User: Here are a 92-residue minibinder and its target, the YjcQ protein from Bacillaceae.

Target: MTTMISDAEMMLLAIFKELQEKEPNFEKGIHNEVGVAIEYVTPAIIDLEQEGYINGIIWVKSDVDQNEIPSFNNVAITPSGMIKVIELLK

Starting design: SSSFEELLPELLKNGKLSRLIGRSEGKPVVITVNPKTNLALLEEEDGDRVIAPVKKEMVGLISGFKYDPNNPEDEEVIEAMVDYIKEKAAQQ

This is the structural model for those sequences.
Amino acid sequence: MTTMISDAEMMLLAIFKELQEKEPNFEKGIHNEVGVAIEYVTPAIIDLEQEGYINGIIWVKSDVDQNEIPSFNNVAITPSGMIKVIELLK
Amino acid sequence: SSSFEELLPELLKNGKLSRLIGRSEGKPVVITVNPKTNLALLEEEDGDRVIAPVKKEMVGLISGFKYDPNNPEDEEVIEAMVDYIKEKAAQQ
Repeated sequence: MTTMISDAEMMLLAIFKELQEKEPNFEKGIHNEVGVAIEYVTPAIIDLEQEGYINGIIWVKSDVDQNEIPSFNNVAITPSGMIKVIELLK
Repeated sequence: SSSFEELLPELLKNGKLSRLIGRSEGKPVVITVNPKTNLALLEEEDGDRVIAPVKKEMVGLISGFKYDPNNPEDEEVIEAMVDYIKEKAAQQ
């Protein structure tokens, strides 16, 4: 591979792989499976939403620091997100 | 190509196939995947048939895709799948 994969692209692949599971489990910290540090997850998910690759993210305020964190419970990959996944699998 | 005649028996060998029926460029497309062999068969309207090995993740993507004929963006997804399969066939 001659092109570096961004945190957003890695998170898209992590979401895709987890959604293929019989019983998806986002509580296991899917960012760890693709090497994205927890502090970069929120910016990556914002990027995916802005690009239109995913929908269904619910932003939940953290009790600890009042920052919002993404809930993946209803996440789905859009048609453009699917095309992006296909490109990344090439 | 030798790939089709050699790969068709391997595609059909295990009986659990998944079929995706959709459209690309306004024309019917059928994609069949075998999750045991990671082979994909592409059939297009004019009778063209292509078999290629695909990544396991691509088998999952094709198998899980729910084509909606009322959503024109879904045709673009099918087109991307077709391009992927043709590229893999050309690499054989």

How does the binder sit?

Expert: It lays its second and third helices against a mostly helical, hydrophobic patch. From binder helix 2, E57 meets target L89, M58 meets I86, and L61 covers F16, M82, V85 and I86. Along binder helix 3, E73, V77, A80 and Y84 follow the target from P79 to K90, and E87 forms a salt bridge with that lysine. Binder K55, in a loop, hydrogen-bonds to the backbone of target L89.

These structures and all effects on binding come from a prediction model, so they are plausible estimates, not measurements. Each variant builds on the best design so far, the incumbent, and its changes carry forward only if it ranks higher.

User: What does F65M+E87V do? Binder F65 grazes target M82, and E87 pairs with target K90.

Expert: Predicted binding is weaker. Neither new residue keeps a steady contact, and binder L61 loses target V85. Binder D83 and K88 take up target K90, apparently without making up for the losses.

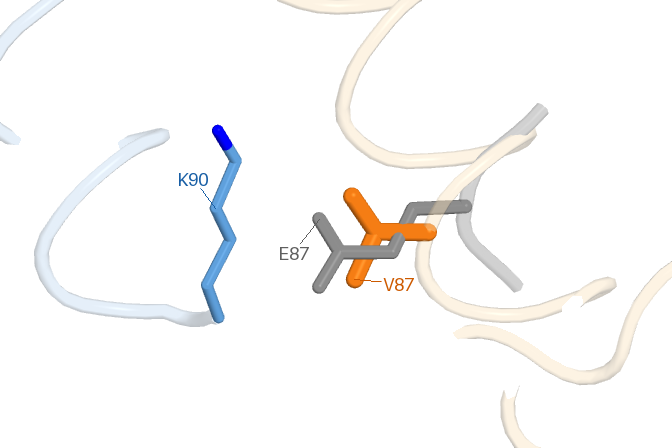
E87V beside target K90, with the old side chain gray, the new one orange and the target blue. These views use one predicted model apiece and draw its polar contacts as dashes; the text counts only contacts that most of the models share.

User: And E76Y+Y84R? Binder E76 brushes target I83, while Y84 lies across I86, L89 and K90.

Expert: This ranks far lower. Y76 still only brushes I83. R84 hydrogen-bonds to the target's I86 backbone and touches K90, but the packing on I86 and L89 goes, as does binder E87's salt bridge. A new hydrogen bond is probably poor compensation for a ring covering hydrophobic side chains.

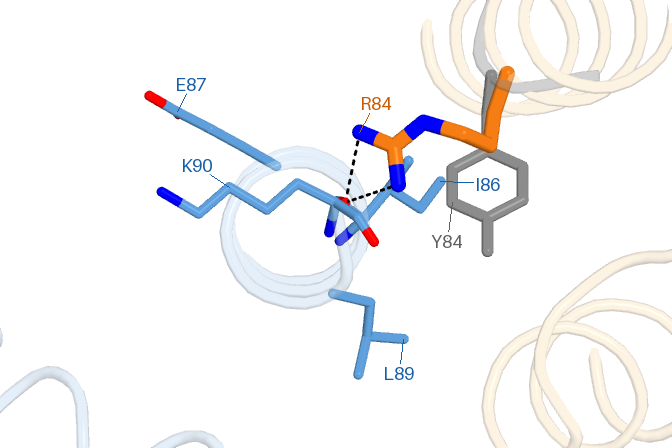
Y84R with target I86, E87, L89 and K90.

User: What about N71E+A80T? Binder N71 skims target P79, and A80 sits against I83 and I86.

Expert: It is predicted to bind worse. E71 has no stable contact, and T80 touches the same isoleucines. Threonine may be too bulky or polar there, though the contacts don't settle the cause.

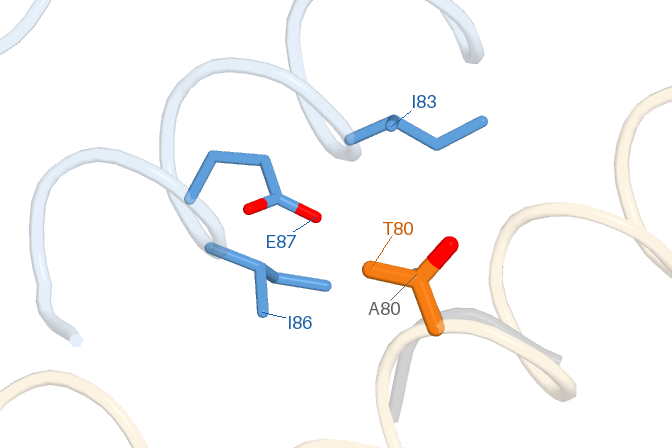
A80T with target I83, I86 and E87.

User: M58S+E87S replaces the binder residues on target I86 and K90. How does it fare?

Expert: Predicted binding is much weaker, and the binder cannot be placed reliably. Serine is probably too short to replace either the hydrophobic contact or the salt bridge, but the two effects can't be separated.

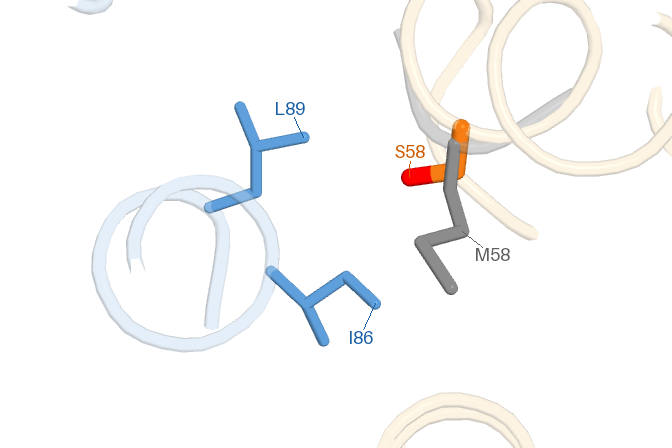
M58S with target I86 and L89.

User: How about K55N+M58F? Binder K55 holds target L89, and M58 rests on I86.

Expert: The variant ranks lower. Both new residues merely graze L89, the backbone hydrogen bond disappears, and binder L61 loses target V85. A rigid ring may fit less well than flexible methionine, although neither change is seen alone.

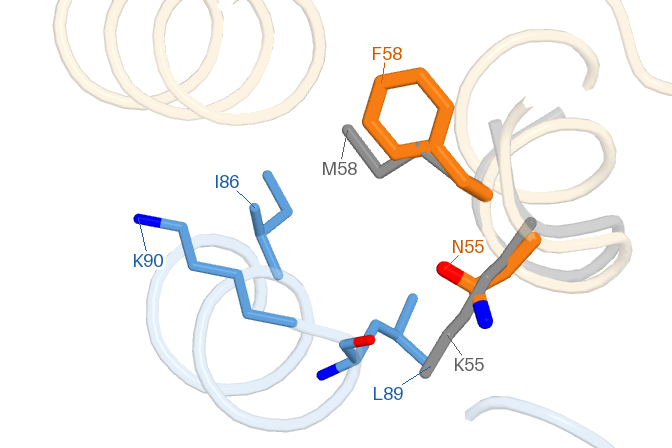
K55N+M58F with target I86, L89 and K90.

User: K16E+D46N alters two binder loop residues with no steady target contact. What happens?

Expert: Predicted binding is much stronger, and this becomes the incumbent. Neither new residue engages the target, so contacts don't explain the gain. An effect on the binder's own fold or charge distribution is possible.

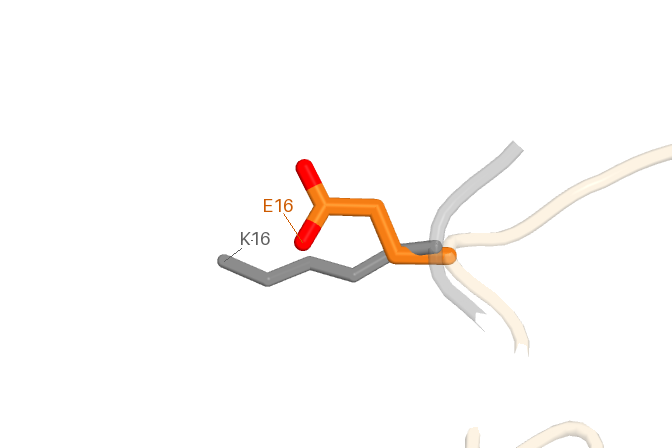
K16E, with no target residue near enough to draw.

User: What of E57R+L61K? Binder E57 touches target L89, and L61 covers F16, M82, V85 and I86.

Expert: It is predicted to bind far worse, with no dependable binding arrangement. Burying a charged lysine in that hydrophobic cluster is likely costly, and the charge reversal at 57 may contribute.

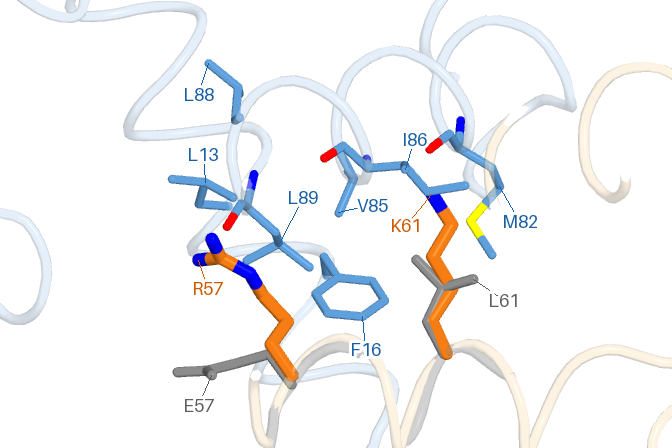
E57R+L61K overlaid on the earlier pose, with target residues including F16, M82, V85, I86 and L89.

User: And P28D+M58I? Binder P28, in a strand, has no steady target contact, while M58 now touches both I86 and L89.

Expert: This one ranks lower. I58 keeps both partners, but binder L61 loses target M82, which F65 picks up, and binder Y84 loses target L89. Branched isoleucine may disturb its neighbors, or losing proline may affect the fold.

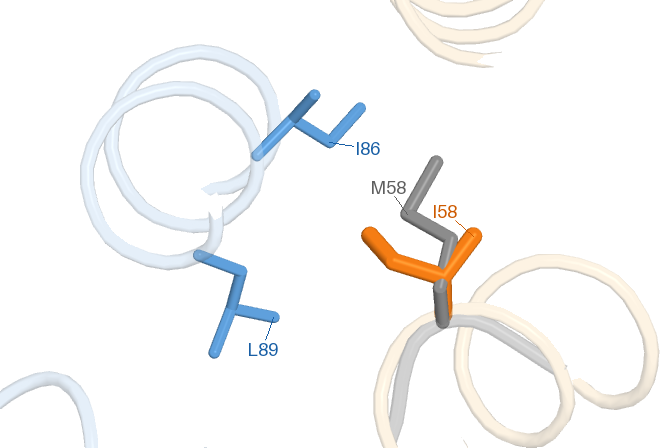
M58I with target I86 and L89.

User: What does L8E+K88S do? Binder L8, in helix 1, makes no regular target contact, and K88, in helix 3, skims L89 and K90.

Expert: It is predicted to bind better, so both changes join K16E+D46N in the incumbent. Neither new residue holds the target. Removing a positive charge near target K90 might help, but that is only an inference.

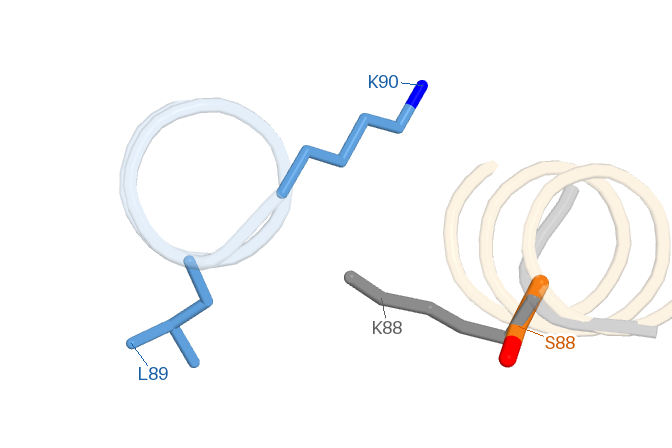
K88S with target L89 and K90.

User: How does E57Q+L61M compare? Binder E57 now forms a salt bridge with target K17 besides touching L89, and L61 covers its hydrophobic cluster.

Expert: Predicted binding is about the same, so the incumbent stays. Q57 keeps L89 and loses the salt bridge, while its backbone hydrogen-bonds to target Q20. M61 reaches everything leucine does, suggesting that a similarly sized hydrophobic residue suffices.

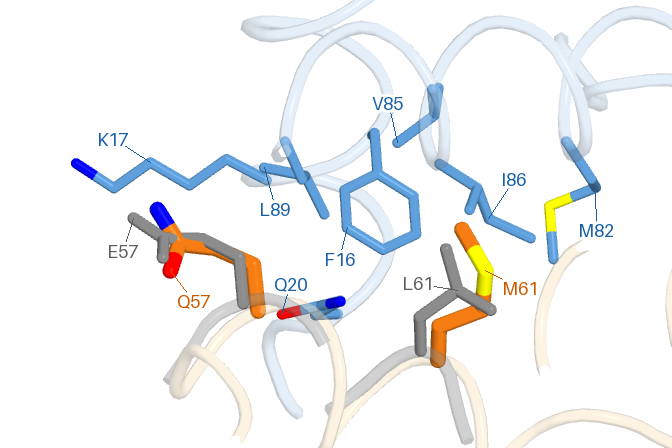
E57Q+L61M with target F16, K17, Q20, M82, V85, I86 and L89.

User: And L61A+Y84L? Binder L61 covers that same cluster, and Y84 spans target I86, L89 and K90.

Expert: Binding is predicted to weaken. A61 reaches only target F16, and L84 keeps I86 and K90 but loses L89. Although binder M81 gains target I86, the smaller side chains probably leave the patch underfilled.

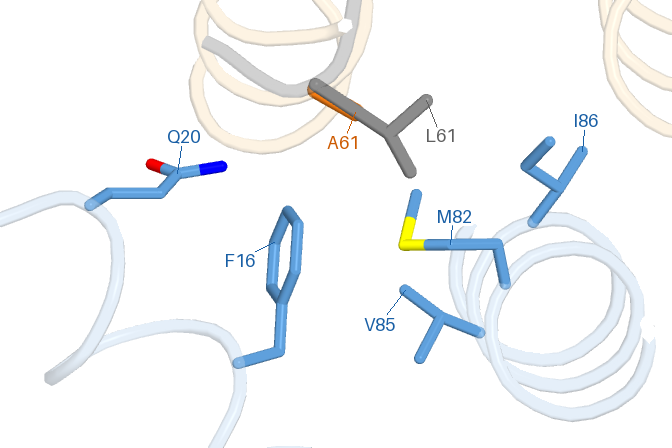
L61A with target F16, Q20, M82, V85 and I86.

User: What about E76D+V77L? Binder E76 grazes target I83, and V77 nestles against P79, M82 and I83.

Expert: The pair ranks lower. D76 still grazes I83, while L77 keeps M82 and I83 but loses P79. Compact valine may match this spot better than longer leucine.

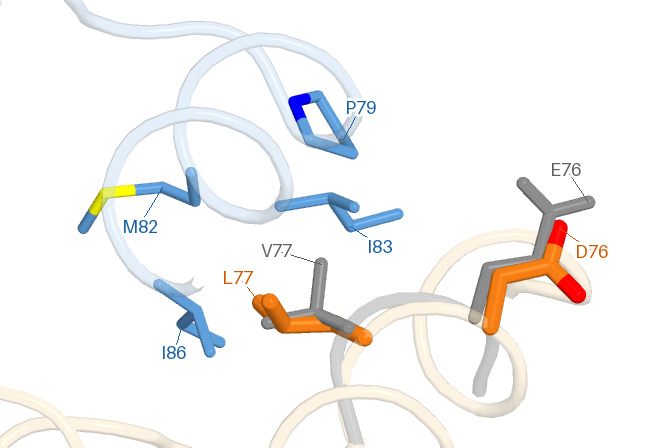
E76D+V77L with target P79, M82, I83 and I86.

User: V77E+D83E changes that valine and binder D83, which lightly touches target K90. What is the result?

Expert: Predicted binding is far weaker. E77 retains valine's partners and E83 gains a salt bridge to K90, while binder L61 loses target V85. The likely cost is a carboxylate pressed against nonpolar residues, where it gives up water without finding a charged partner.

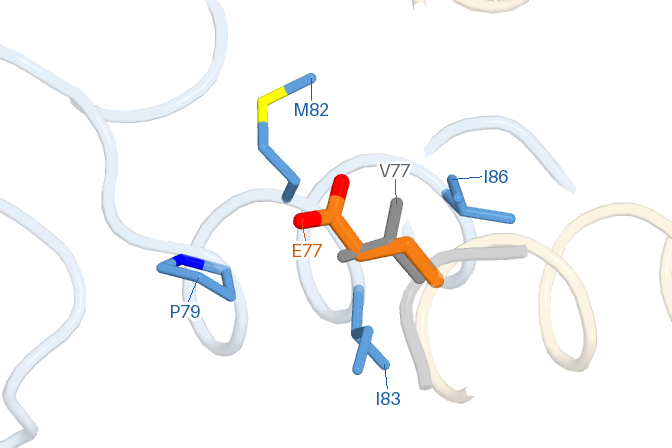
V77E with target P79, M82, I83 and I86.

User: And G60K+I78V? Binder G60 brushes target Q20, and I78 has no stable target contact.

Expert: It ranks about level and is not kept. K60 still only brushes Q20, and V78 stays unengaged, so both positions seem peripheral to the interface.

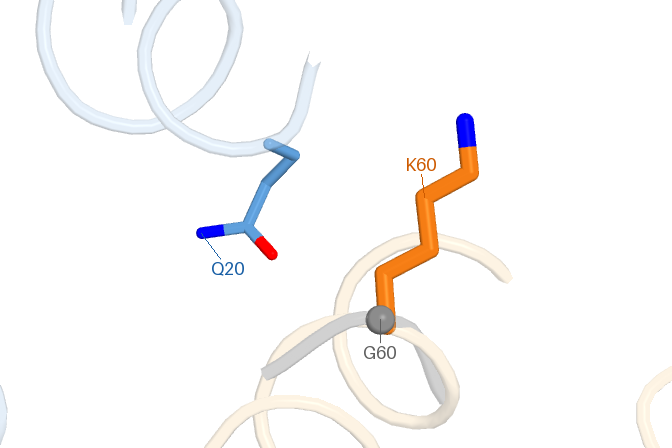
G60K beside target Q20.

User: How about K55R+E73Y? Binder K55 touches and hydrogen-bonds to target L89, and E73 leans on P79.

Expert: Predicted binding is essentially unchanged. R55 preserves both interactions with L89, and Y73 rests on P79. These edge positions appear to accept larger side chains without benefiting.

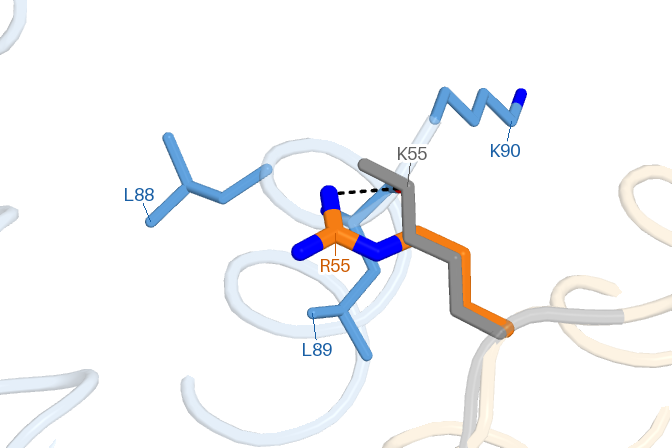
K55R with target L88, L89 and K90.

User: What does M58W+Y84V do? Both original binder residues contact target I86 and L89, and Y84 also reaches K90.

Expert: It ranks far below the incumbent, and no trustworthy pose emerges. Tryptophan may crowd the patch while valine leaves a gap, and either could be responsible.

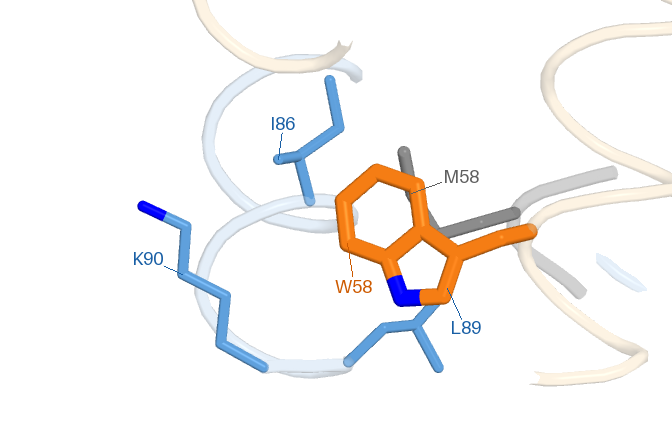
M58W with target I86, L89 and K90.

User: And S24V+K55S? Binder S24, in a strand, lacks a steady target contact, while K55 holds L89.

Expert: It is predicted to bind about equally well, leaving the incumbent in place. Neither new residue holds the target, which suggests that K55's hydrogen bond is dispensable and that M58F is the likelier problem in K55N+M58F.

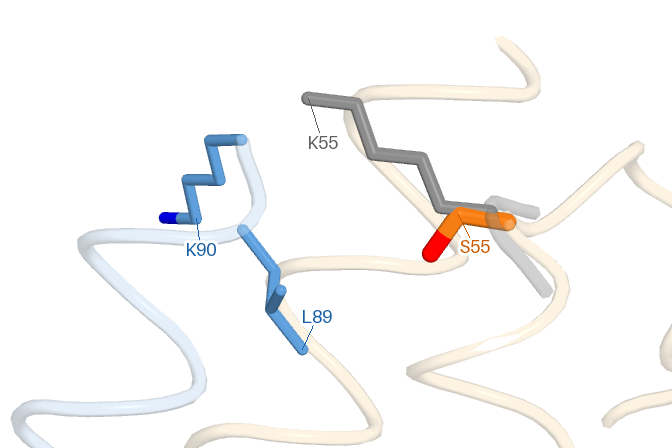
K55S with target L89 and K90.

User: What about K55E+E57I? Both original binder residues touch target L89, and E57 pairs with target K17.

Expert: Predicted binding is much weaker, and the binder's placement becomes uncertain. Other variants lose the hydrogen bond or the salt bridge at little cost, so the cause may be losing both, adding negative charge at 55, or putting a branched nonpolar residue at 57.

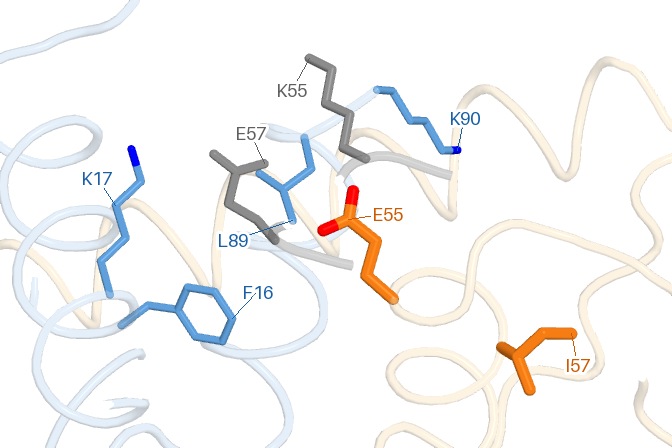
K55E+E57I overlaid on the earlier pose, with target F16, K17, L89 and K90.

User: Which design ranks highest overall, and what does this target want from a binder?

Expert: The best carries L8E+K16E+D46N+K88S and is predicted to bind far better than the start, with a confidently modelled interface. None of these new residues makes a steady target contact.

Final design: SSSFEELEPELLKNGELSRLIGRSEGKPVVITVNPKTNLALLEEENGDRVIAPVKKEMVGLISGFKYDPNNPEDEEVIEAMVDYIKESAAQQ

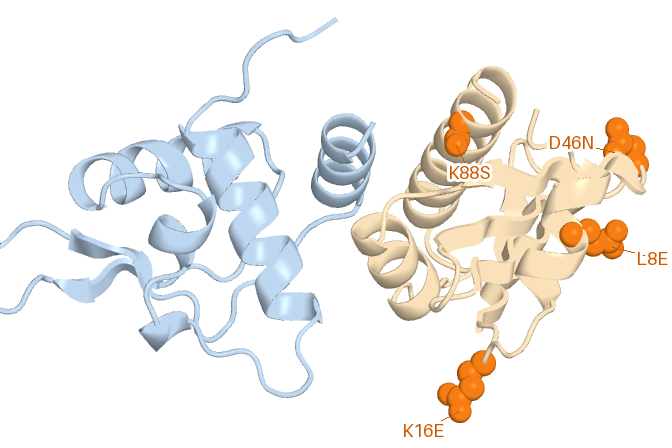
The final complex, with the target pale blue, the binder pale orange and side chains that differ from the start as orange spheres.

The predictions favor closely fitted hydrophobic cover over target F16, P79, M82, I83, V85, I86 and L89. On the binder, that means flexible methionine at 58, leucine or methionine at 61, compact valine at 77, small alanine at 80 and tyrosine's broad ring at 84. Because changes come in pairs, each preference is an inference.

At the rim, they favor binder E87 opposite target K90, and glutamate or glutamine at binder 57, near target K17 and Q20. Binder position 55 tolerates lysine, arginine or serine, and 73 accepts glutamate or tyrosine.

They disfavor charge at binder 61 or 77, shrinking or enlarging the central side chains, and K55E+E57I. An added salt bridge or hydrogen bond does not appear to rescue poor hydrophobic packing. The predicted gains come from keeping that core intact and changing residues outside it.